The surface at issue combines a few strands, a short helical stretch and several loops, some from near each end of the target's chain. It belongs to an orotate phosphoribosyltransferase from Bacillota, and the binder is a nanobody. Every structure and outcome here is computed, with each mutation judged by how its predicted interface fares and nothing measured.

Target sequence: MFNQSFTVSYPKNPAINLKVVPGHFTTNHFHTNSYLDLDNLKSSATIARSVAVELAAPYLTDTPADTIVCMEGTEVVGAYLAQELMKKGIAYINQVKDIYVVTPASNVHRKLIFHSNTQELIVNRNIILLVSSISSGITLYGALDCLSYYGGRIVGISALFNAFPERHKHKIHSLFTNVNIPDYQIFSPSECPMCKAGYKLDAIIVHDGYIKIQ

Starting nanobody: QVKLEESGGGSVQTGGSLRLTCAASGRSVDDFNVGWFRQAPGKEREFVSGINVILQMRGYADSVKGRFTISRDNAKNTVDLQMNSLKPEDTAIYYCAAMDPLTRKFKVENIDYWGQGTQVTVSS

Here is the predicted structure of the unmutated complex.
């Protein structure tokens, strides 16, 4: 299984890369033909800083931002993104203010919430939402619903990887898409061609890797 | 009974392009993992590129990644290898190969059907 993994590099900076592991994988919501190893982009200080430089570019001159809401372990990237957005420069719109970095909590029913101390950083604030990957859109829509409930204004959505259909009202800025990983696909469990062919599940995808089923 | 026939080989200068086609008969290319191997003079057959039909993924040897593209045409029942930026090192006989769709690795010992091969020559 793992002998056929391969690396996909970001063209503008090849130090930014991800590993693709082919197989039959499941999450809570879908089956997929690929595990995408994004962990170095989130955990390496050097690489996360480079990622943030690339993610900041579309916002520098025209996007007033107050708070970065980080999902799926993107807090290190989010901190560097805030620093890039606040840098000094001609026409840089956020250079004279502080930008907060926050992560929502989950309640006992797994609904996203903000505790009282952080709600002030959301209400009537310009929010950039940062997620690790967008595939089915379930995490994205959950975060958007949460931010709307607390009165936040979405001014940007950034992801490390985005395979969600382009029919969004919000532009999603990402490092990697289906252009970079054209064979990446997700399936509902009831319609998965790998299941129909009798190809056993290899692993369960979790936040920091996968758990082999066999 | 499955038969694989390669076409599109020939001679080209360094930096040039060629497109190889593997035409399958007897069964659909969707029933197999289909790919390409090559054999240079004095060397063993080596994997070049392949399609896993169940995972719906393509694979490439490191030496050809970014230069070669494999594709499938179900209407014509063919698998093509587009070879760009060719180098003298790419000179070899190229073989179409098919294996059971549940077999994951393209290795010579796993191949059930071979084509006769087509010569590709890249001159400097």
């Amino acid at each position: 299984m793992f002998n056929q993994s391969f690396t996909v590099s970001y063209p503008k900076n090849p130090a930014i890369n991800l590993k693709v592991v082919p197989g039959h994988f499941t999450t809570n919501h879908f089956h997929t033909n690929s595990y995408l190893d994004l962990d170095n982009l989130k955990s390496s200080a050097t690489i996360a800083r480079s990622v943030a430089v690339e993610l900041a570019a579309p916002y520098l001159t025209d996007t007033p931002a107050d708070t970065i809401v980080c999902m799926e372990g993107t807090e290190v990237v989010g901190a560097y993104l805030a620093q890039e957005l606040m840098k000094k420069g001609i026409a840089y719109i956020n250079q004279v203010k502080d930008i907060y970095v926050v992560t929502p909590a989950s309640n006992v029913h797994r609904k996203l919430i903000f505790h009282s101390n952080t709600q002030e950083l959301i209400v009537n604030r310009n929010i950039i939402l940062l997620v690790s990957s967008i595939s089915s859109g379930i995490t994205l829509y959950g975060a958007l619903d949460c931010l709307s409930y607390y009165g936040g204004r979405i001014v940007g959505i950034s992801a490390l990887f985005n395979a969600f259909p382009e029919r969004h009202k919000h532009k999603i800025h990402s490092l990697f898409t289906n252009v970079n990983i054209p064979d990446y696909q997700i399936f509902s469990p009831s319609e998965c061609p790998m299941c129909k062919a009798g190809y056993k599940l290899d692993a369960i995808i979790v936040h920091d890797g996968y758990i082999k089923i066999q | 009974q499955v038969k694989l026939e390669e076409s599109g080989g020939g001679s080209v200068q360094t930096g040039g392009s060629l497109r190889l086609t593997c035409a399958a008969s007897g069964r659909s290319v969707d029933d197999f993992n289909v790919g390409w191997f090559r054999q240079a003079p004095g060397k063993e057959r080596e994997f070049v590129s392949g399609i896993n039909v169940i995972l719906q993924m393509r694979g490439y040897a490191d030496s050809v990644k970014g230069r070669f593209t494999i594709s499938r045409d179900n209407a014509k029942n063919t698998v093509d290898l587009q070879m760009n930026s060719l180098k003298p090192e790419d000179t070899a006989i190229y073989y179409c190969a098919a294996m059971d769709p549940l077999t994951r690795k393209f290795k010579v010992e796993n191949i059930d059907y071979w084509g006769q091969g087509t010569q590709v020559t890249v001159s400097s």

Numbering runs sequentially along each chain and follows no antibody scheme. Mutations are always in the binder, and the residues they contact are the target's. Each step is compared with the baseline, the best design so far. The starting nanobody has no reliable pose, so we begin without known contacts.

Problem. How do Ile54→Phe in the binder's CDR2 loop and Arg104→Gln in its CDR3 loop alter recognition of the target?

Solution. Predicted recognition worsens. The pose stays uncertain, and we cannot tell whether the added ring or the lost charge is responsible.

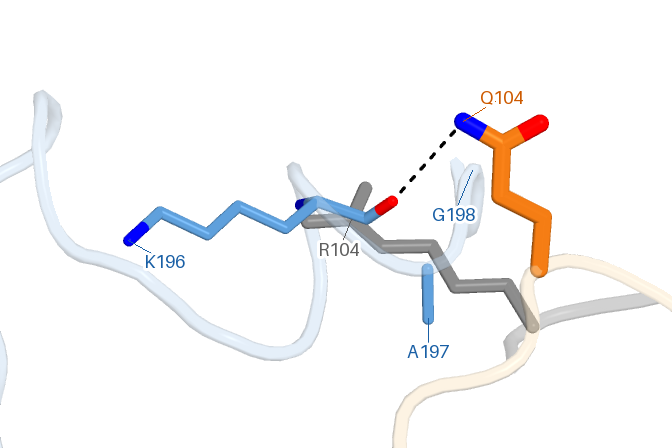
Arg104→Gln near target Lys196, Ala197 and Gly198, with the old binder overlaid on the new pose; the old side chain is gray, the new one orange and the target's residues blue. Only one of the repeated predictions is pictured each time, with dashes for its possible hydrogen bonds; the text goes by what most predictions agree on, which may be fewer bonds.

Problem. Describe how a variant with only Arg104→Leu binds compared with the baseline.

Solution. It is predicted to bind more weakly. Arginine's charge or hydrogen bonding may be useful, but no dependable structure shows how.

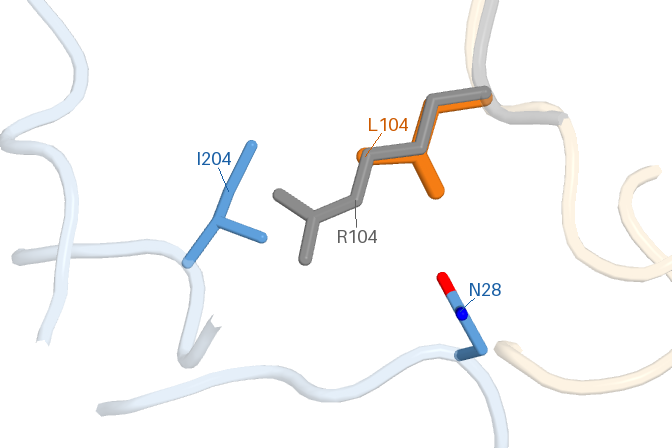
Arg104→Leu near target Asn28 and Ile204, with the old binder overlaid on the new pose.

Problem. Explain briefly how trimming a CDR2 side chain, Ile54→Ala, changes binding.

Solution. It erodes predicted binding. Alanine offers less hydrophobic surface, though without a settled pose that explanation is a guess.

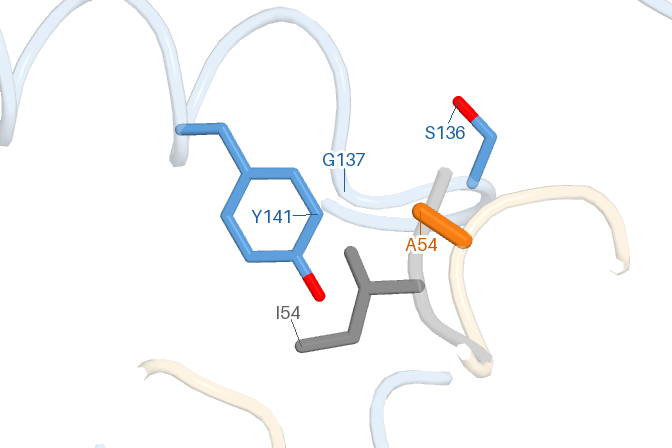
Ile54→Ala near target Ser136, Gly137 and Tyr141, with the old binder overlaid on the new pose.

Problem. How would you describe the impact of Ile54→Leu together with Arg104→Tyr?

Solution. Negative, by the prediction. One mutation reshapes a side chain and the other trades a charge for a ring, but there are no trustworthy contacts to interpret.

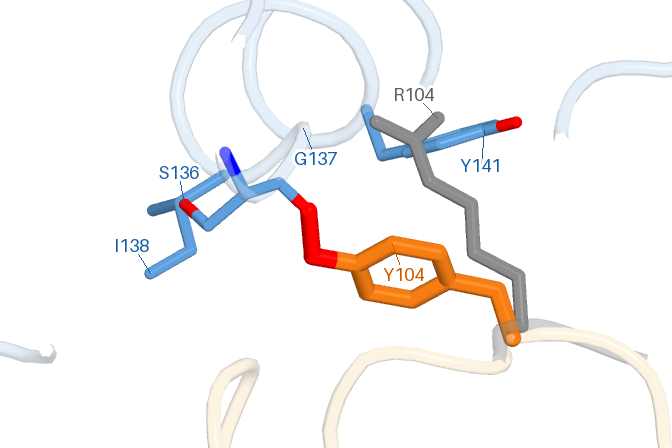
Arg104→Tyr near target Ser136, Ile138 and Tyr141, with the old binder overlaid on the new pose.

Problem. How does Ile54→Leu, now paired with Arg58→Lys in CDR2, alter recognition?

Solution. Computed recognition worsens, and the pose remains unresolved. Both swaps preserve chemical class, so side-chain shape may matter at one or both positions.

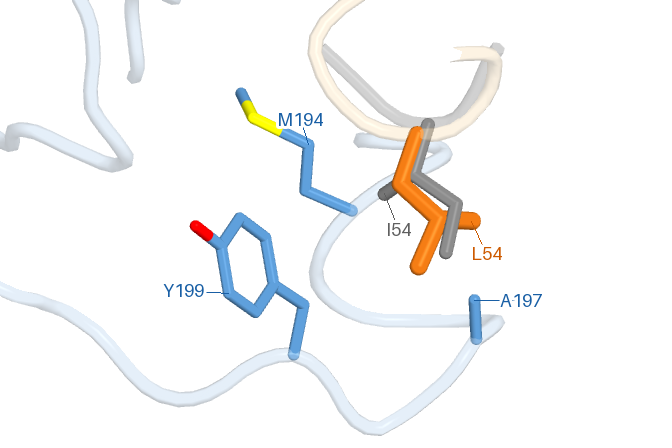
Ile54→Leu near target Met194, Ala197 and Tyr199.

Problem. How does a variant with Leu55→Ala in CDR2 and Lys105→Glu in CDR3 compare with the baseline?

Solution. It is expected to bind more weakly, again with no reliable placement. The lost bulk and the reversed charge cannot be judged separately.

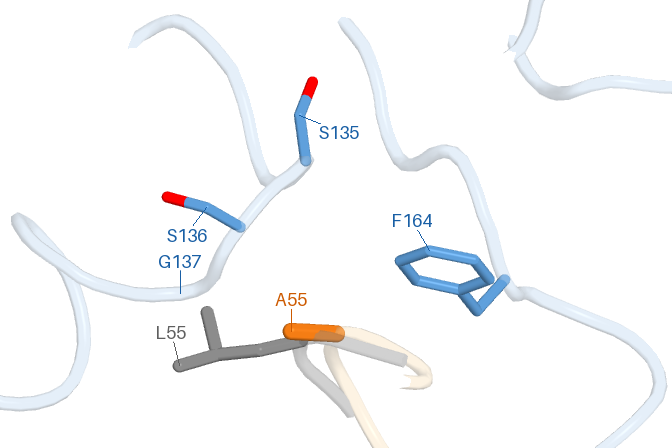
Leu55→Ala near target Ser135, Ser136 and Phe164, with the old binder overlaid on the new pose.

Problem. The baseline is still the starting sequence. How does Met57→Phe in CDR2 change binding?

Solution. It boosts predicted binding, and a credible pose appears. Phe57 rests against the target's Phe6, Val20, Pro22, Asn33, Ser34 and Asp183. A rigid ring plausibly settles on this partly hydrophobic patch better than flexible methionine does. This becomes the baseline.

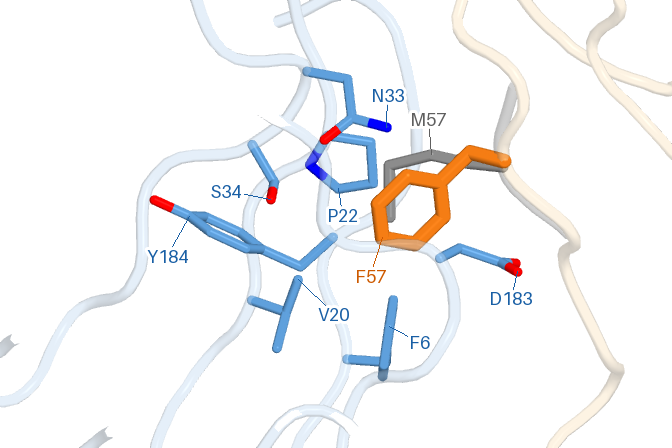
Met57→Phe among target Phe6, Val20, Pro22, Asn33, Ser34 and Asp183.

Problem. Binder Arg58 lies against target Asp183, forming a salt bridge and a hydrogen bond from its own backbone. What is the impact of Arg58→Gly?

Solution. Strongly negative in the prediction, and the pose becomes unreliable. Glycine removes the side chain and frees the backbone, which may unsettle the loop that carries Phe57.

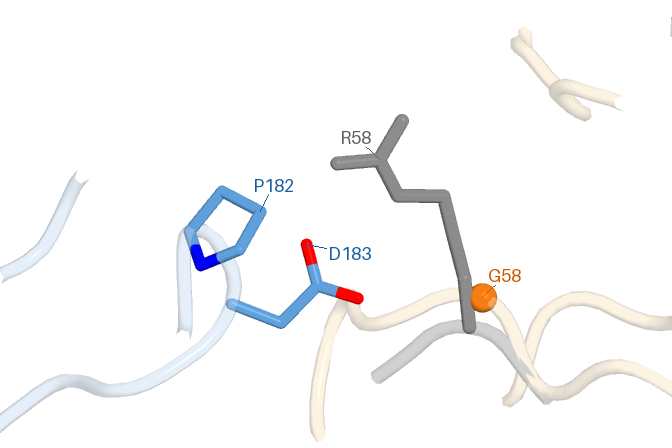
Arg58→Gly near target Pro182 and Asp183, with the variant overlaid on the earlier design's pose.

Problem. In CDR3, the backbone of Pro101 hydrogen-bonds to target Tyr199, and Leu102 leans on the same residue. How do Pro101→Ala and Leu102→Lys alter recognition?

Solution. Predicted recognition improves greatly. Both contacts persist, and the binder's framework residue Lys65 now reaches target Phe6. So little change hardly explains the gain, though removing proline may relax the loop. Both mutations enter the baseline.

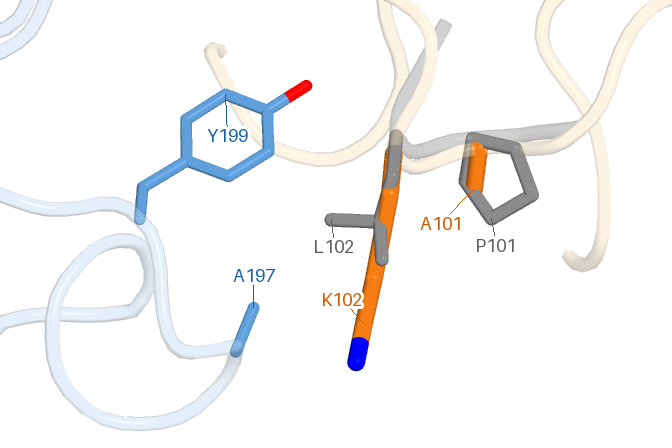
Pro101→Ala and Leu102→Lys beside target Ala197 and Tyr199.

Problem. In CDR2, Asn52 touches target Phe2, and Gln56 hydrogen-bonds to target Gln185. Describe how a variant with Asn52→Trp and Gln56→Met binds.

Solution. It is predicted to bind much more tightly. Trp52 covers the target's Gln4, Phe6 and Pro22, while Met56 meets Phe187 and Pro193. Binder Lys102 gains contact with Gly198, and the backbone of binder Phe106 bonds to Gln4. Three pairings go: Phe57 with Asn33, Lys65 with Phe6, and Ala101 with Tyr199. Burying more nonpolar surface probably outweighs those losses, although neither mutation can take the credit alone. Both are carried forward.

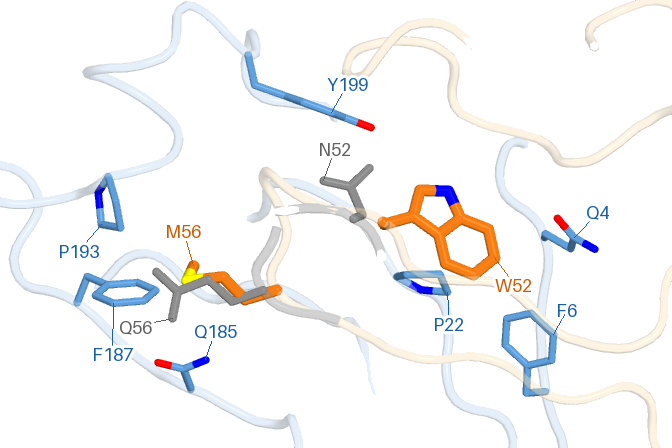
Asn52→Trp and Gln56→Met with target Gln4, Phe6, Pro22, Phe187 and Pro193.

Problem. Binder Arg58 still pairs with target Asp183, while Arg104 lies on Tyr199 and forms a salt bridge with Asp202. How do Arg58→Lys and Arg104→Glu change binding?

Solution. They erode predicted binding. Lys58 keeps the salt bridge and backbone bond but packs less against Asp183. Glu104 touches Asn3 and bonds to it through its backbone, yet brings a negative charge close to Asp202. Repulsion is a likely cause, though the lysine may contribute.

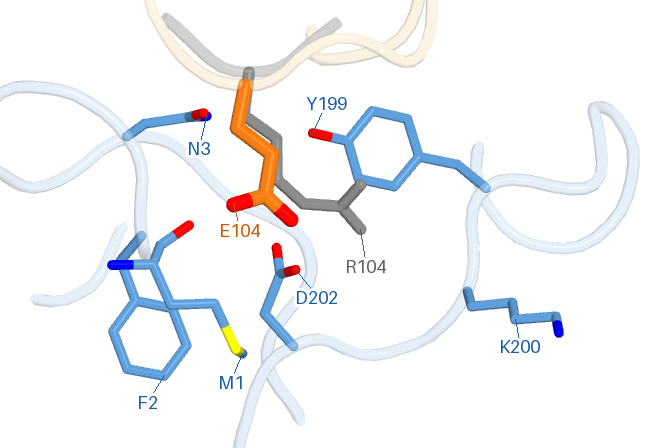
Arg104→Glu near target Asn3, Tyr199 and Asp202.

Problem. Binder Phe57 now sits against the target's Val20, Pro22, Ser34 and Asp183. What is the impact of Phe57→His?

Solution. Sharply negative, as modelled. His57 touches Pro22, Asn33 and Asp183 and hydrogen-bonds to Ser34 and the backbone of Asn33, but leaves Val20. Binder Trp52 also loses Phe6, and Lys102 loses Gly198. The new bonds may not repay the cost of taking a polar ring out of water.

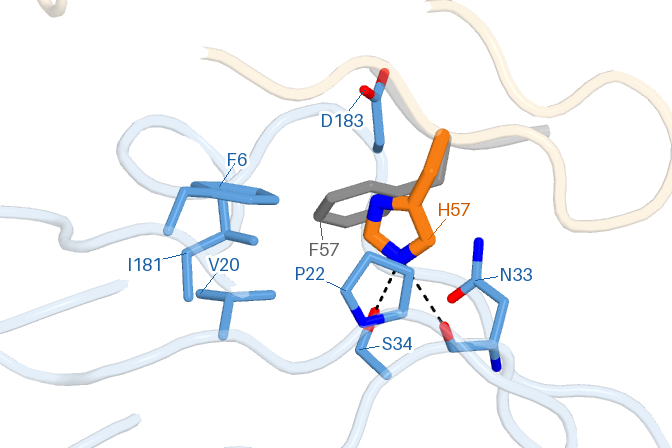
Phe57→His among target Val20, Pro22, Asn33, Ser34 and Asp183.

Problem. Gly59 in CDR2 only grazes target Phe6, and Arg104 retains Tyr199 and Asp202. How do Gly59→Phe and Arg104→Leu alter recognition?

Solution. Predicted recognition worsens greatly, and the nanobody docks differently. Phe59 lands on Tyr199, while Leu104 meets Pro193 and Met194 and bonds through its backbone to Tyr199. The ring may not fit the original arrangement, but the salt bridge is gone too, and Arg104→Leu was already unfavorable alone.

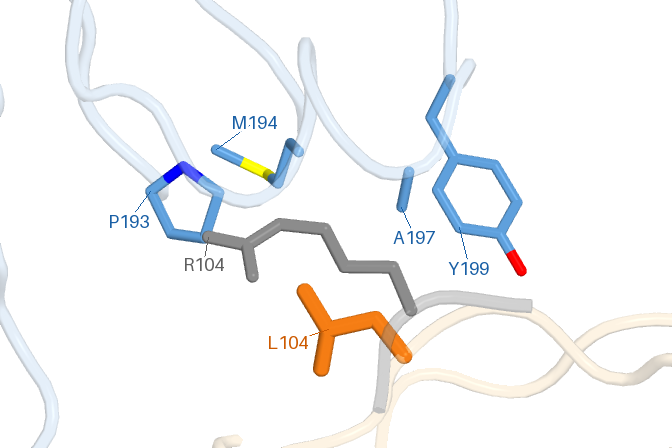
Arg104→Leu near target Pro193, Met194 and Tyr199, with the old binder overlaid on the new pose.

Problem. With Phe57 on the target's Val20 and Pro22 patch and Arg58 paired with Asp183, how does a variant with Phe57→Ser and Arg58→Asn compare with the baseline?

Solution. It is predicted to bind about as well. Ser57 touches only Pro22, Asn58 keeps just the backbone bond to Asp183, and binder Met56 gains Met194. The contacts do not readily explain this tolerance. Perhaps the rest of the interface now holds the pose without the ring or this salt bridge. The baseline stays.

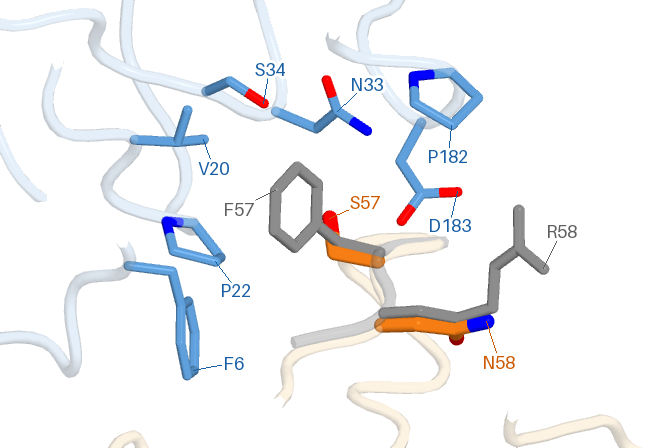
Phe57→Ser and Arg58→Asn near target Val20, Pro22 and Asp183.

Problem. Starting again from Phe57 against target Val20, Pro22, Ser34 and Asp183, how does Phe57→Arg change binding?

Solution. It severely erodes predicted binding. Arg57 touches Pro22, Asn33 and Asp183 and hydrogen-bonds to Ser34, but loses Val20 and forms no salt bridge. New contacts from binder Phe47 to Gln4 and from the Met56 backbone to Gln185 do not compensate. Taken with histidine and serine, this suggests that a large polar group here costs more than a small one.

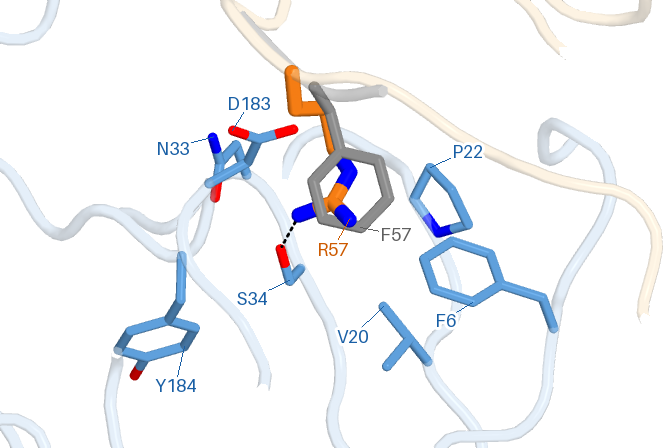
Phe57→Arg among target Val20, Pro22, Asn33, Ser34 and Asp183.

Problem. Lys105 in CDR3 touches target Asn3. How would you describe the impact of Lys105→Ile?

Solution. Positive, by the prediction. Ile105 spans the target's Phe2, Asn3 and Gln4, although binder Lys102 no longer packs against Gly198. A branched hydrophobic side chain probably suits this segment better than a charge with no acidic partner. The mutation is kept.

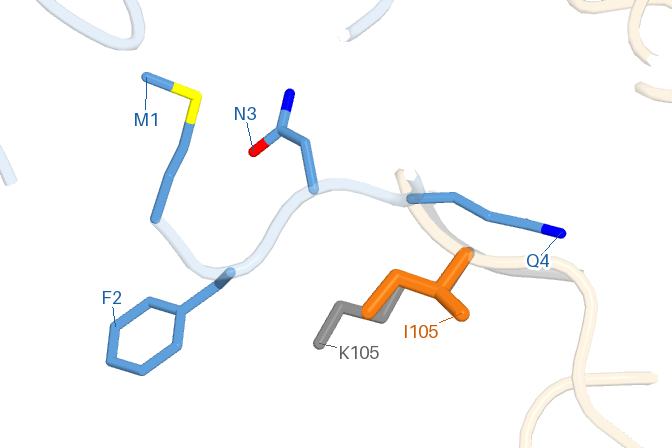
Lys105→Ile beside target Phe2, Asn3 and Gln4.

That variant is the best design overall. It carries Asn52→Trp, Gln56→Met, Met57→Phe, Pro101→Ala, Leu102→Lys and Lys105→Ile, has a confidently modelled interface, and is predicted to bind far better than the start.

Final nanobody: QVKLEESGGGSVQTGGSLRLTCAASGRSVDDFNVGWFRQAPGKEREFVSGIWVILMFRGYADSVKGRFTISRDNAKNTVDLQMNSLKPEDTAIYYCAAMDAKTRIFKVENIDYWGQGTQVTVSS

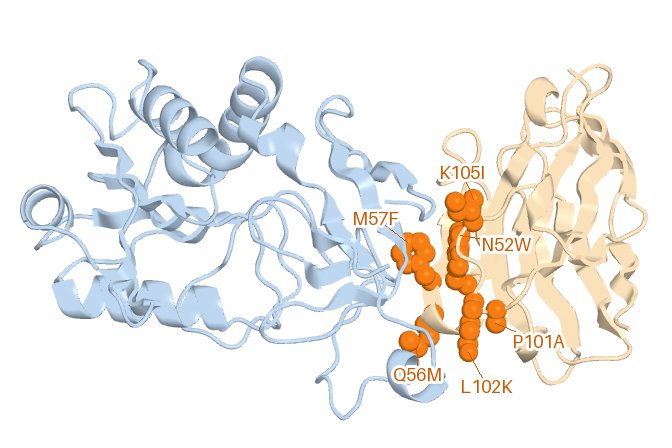
The whole final complex, with the target pale blue, the binder pale orange and the side chains that differ from the start as orange spheres.

What, then, does this target want? The predictions favor broad hydrophobic coverage from CDR2. Binder Trp52 and Phe57, joined by framework Phe47, cover the patch around target Phe6 and Pro22. Binder Ile54, Leu55 and Met56 share the surface formed by target Phe187, Pro193, Met194, Ala197 and Tyr199. In CDR3, they favor a hydrophobic residue at 105 against the target's N-terminal segment, with the neighboring Phe106 backbone bonded to Gln4.

Around those patches, the favored design places positive side chains. Binder Arg104 lies on target Tyr199 and pairs with Asp202, while Lys102, introduced together with Ala101, touches Tyr199 and bonds to the backbone of Gly198. Binder Arg58 pairs with target Asp183, though asparagine, keeping only the backbone bond, is tolerated alongside Ser57.

The predictions argue against histidine or arginine at binder position 57, glycine at 58, alanine at 54 and leucine at 104. Less certainly, since these come only with other mutations, they also disfavor an acid at 104 and a bulky ring at 59.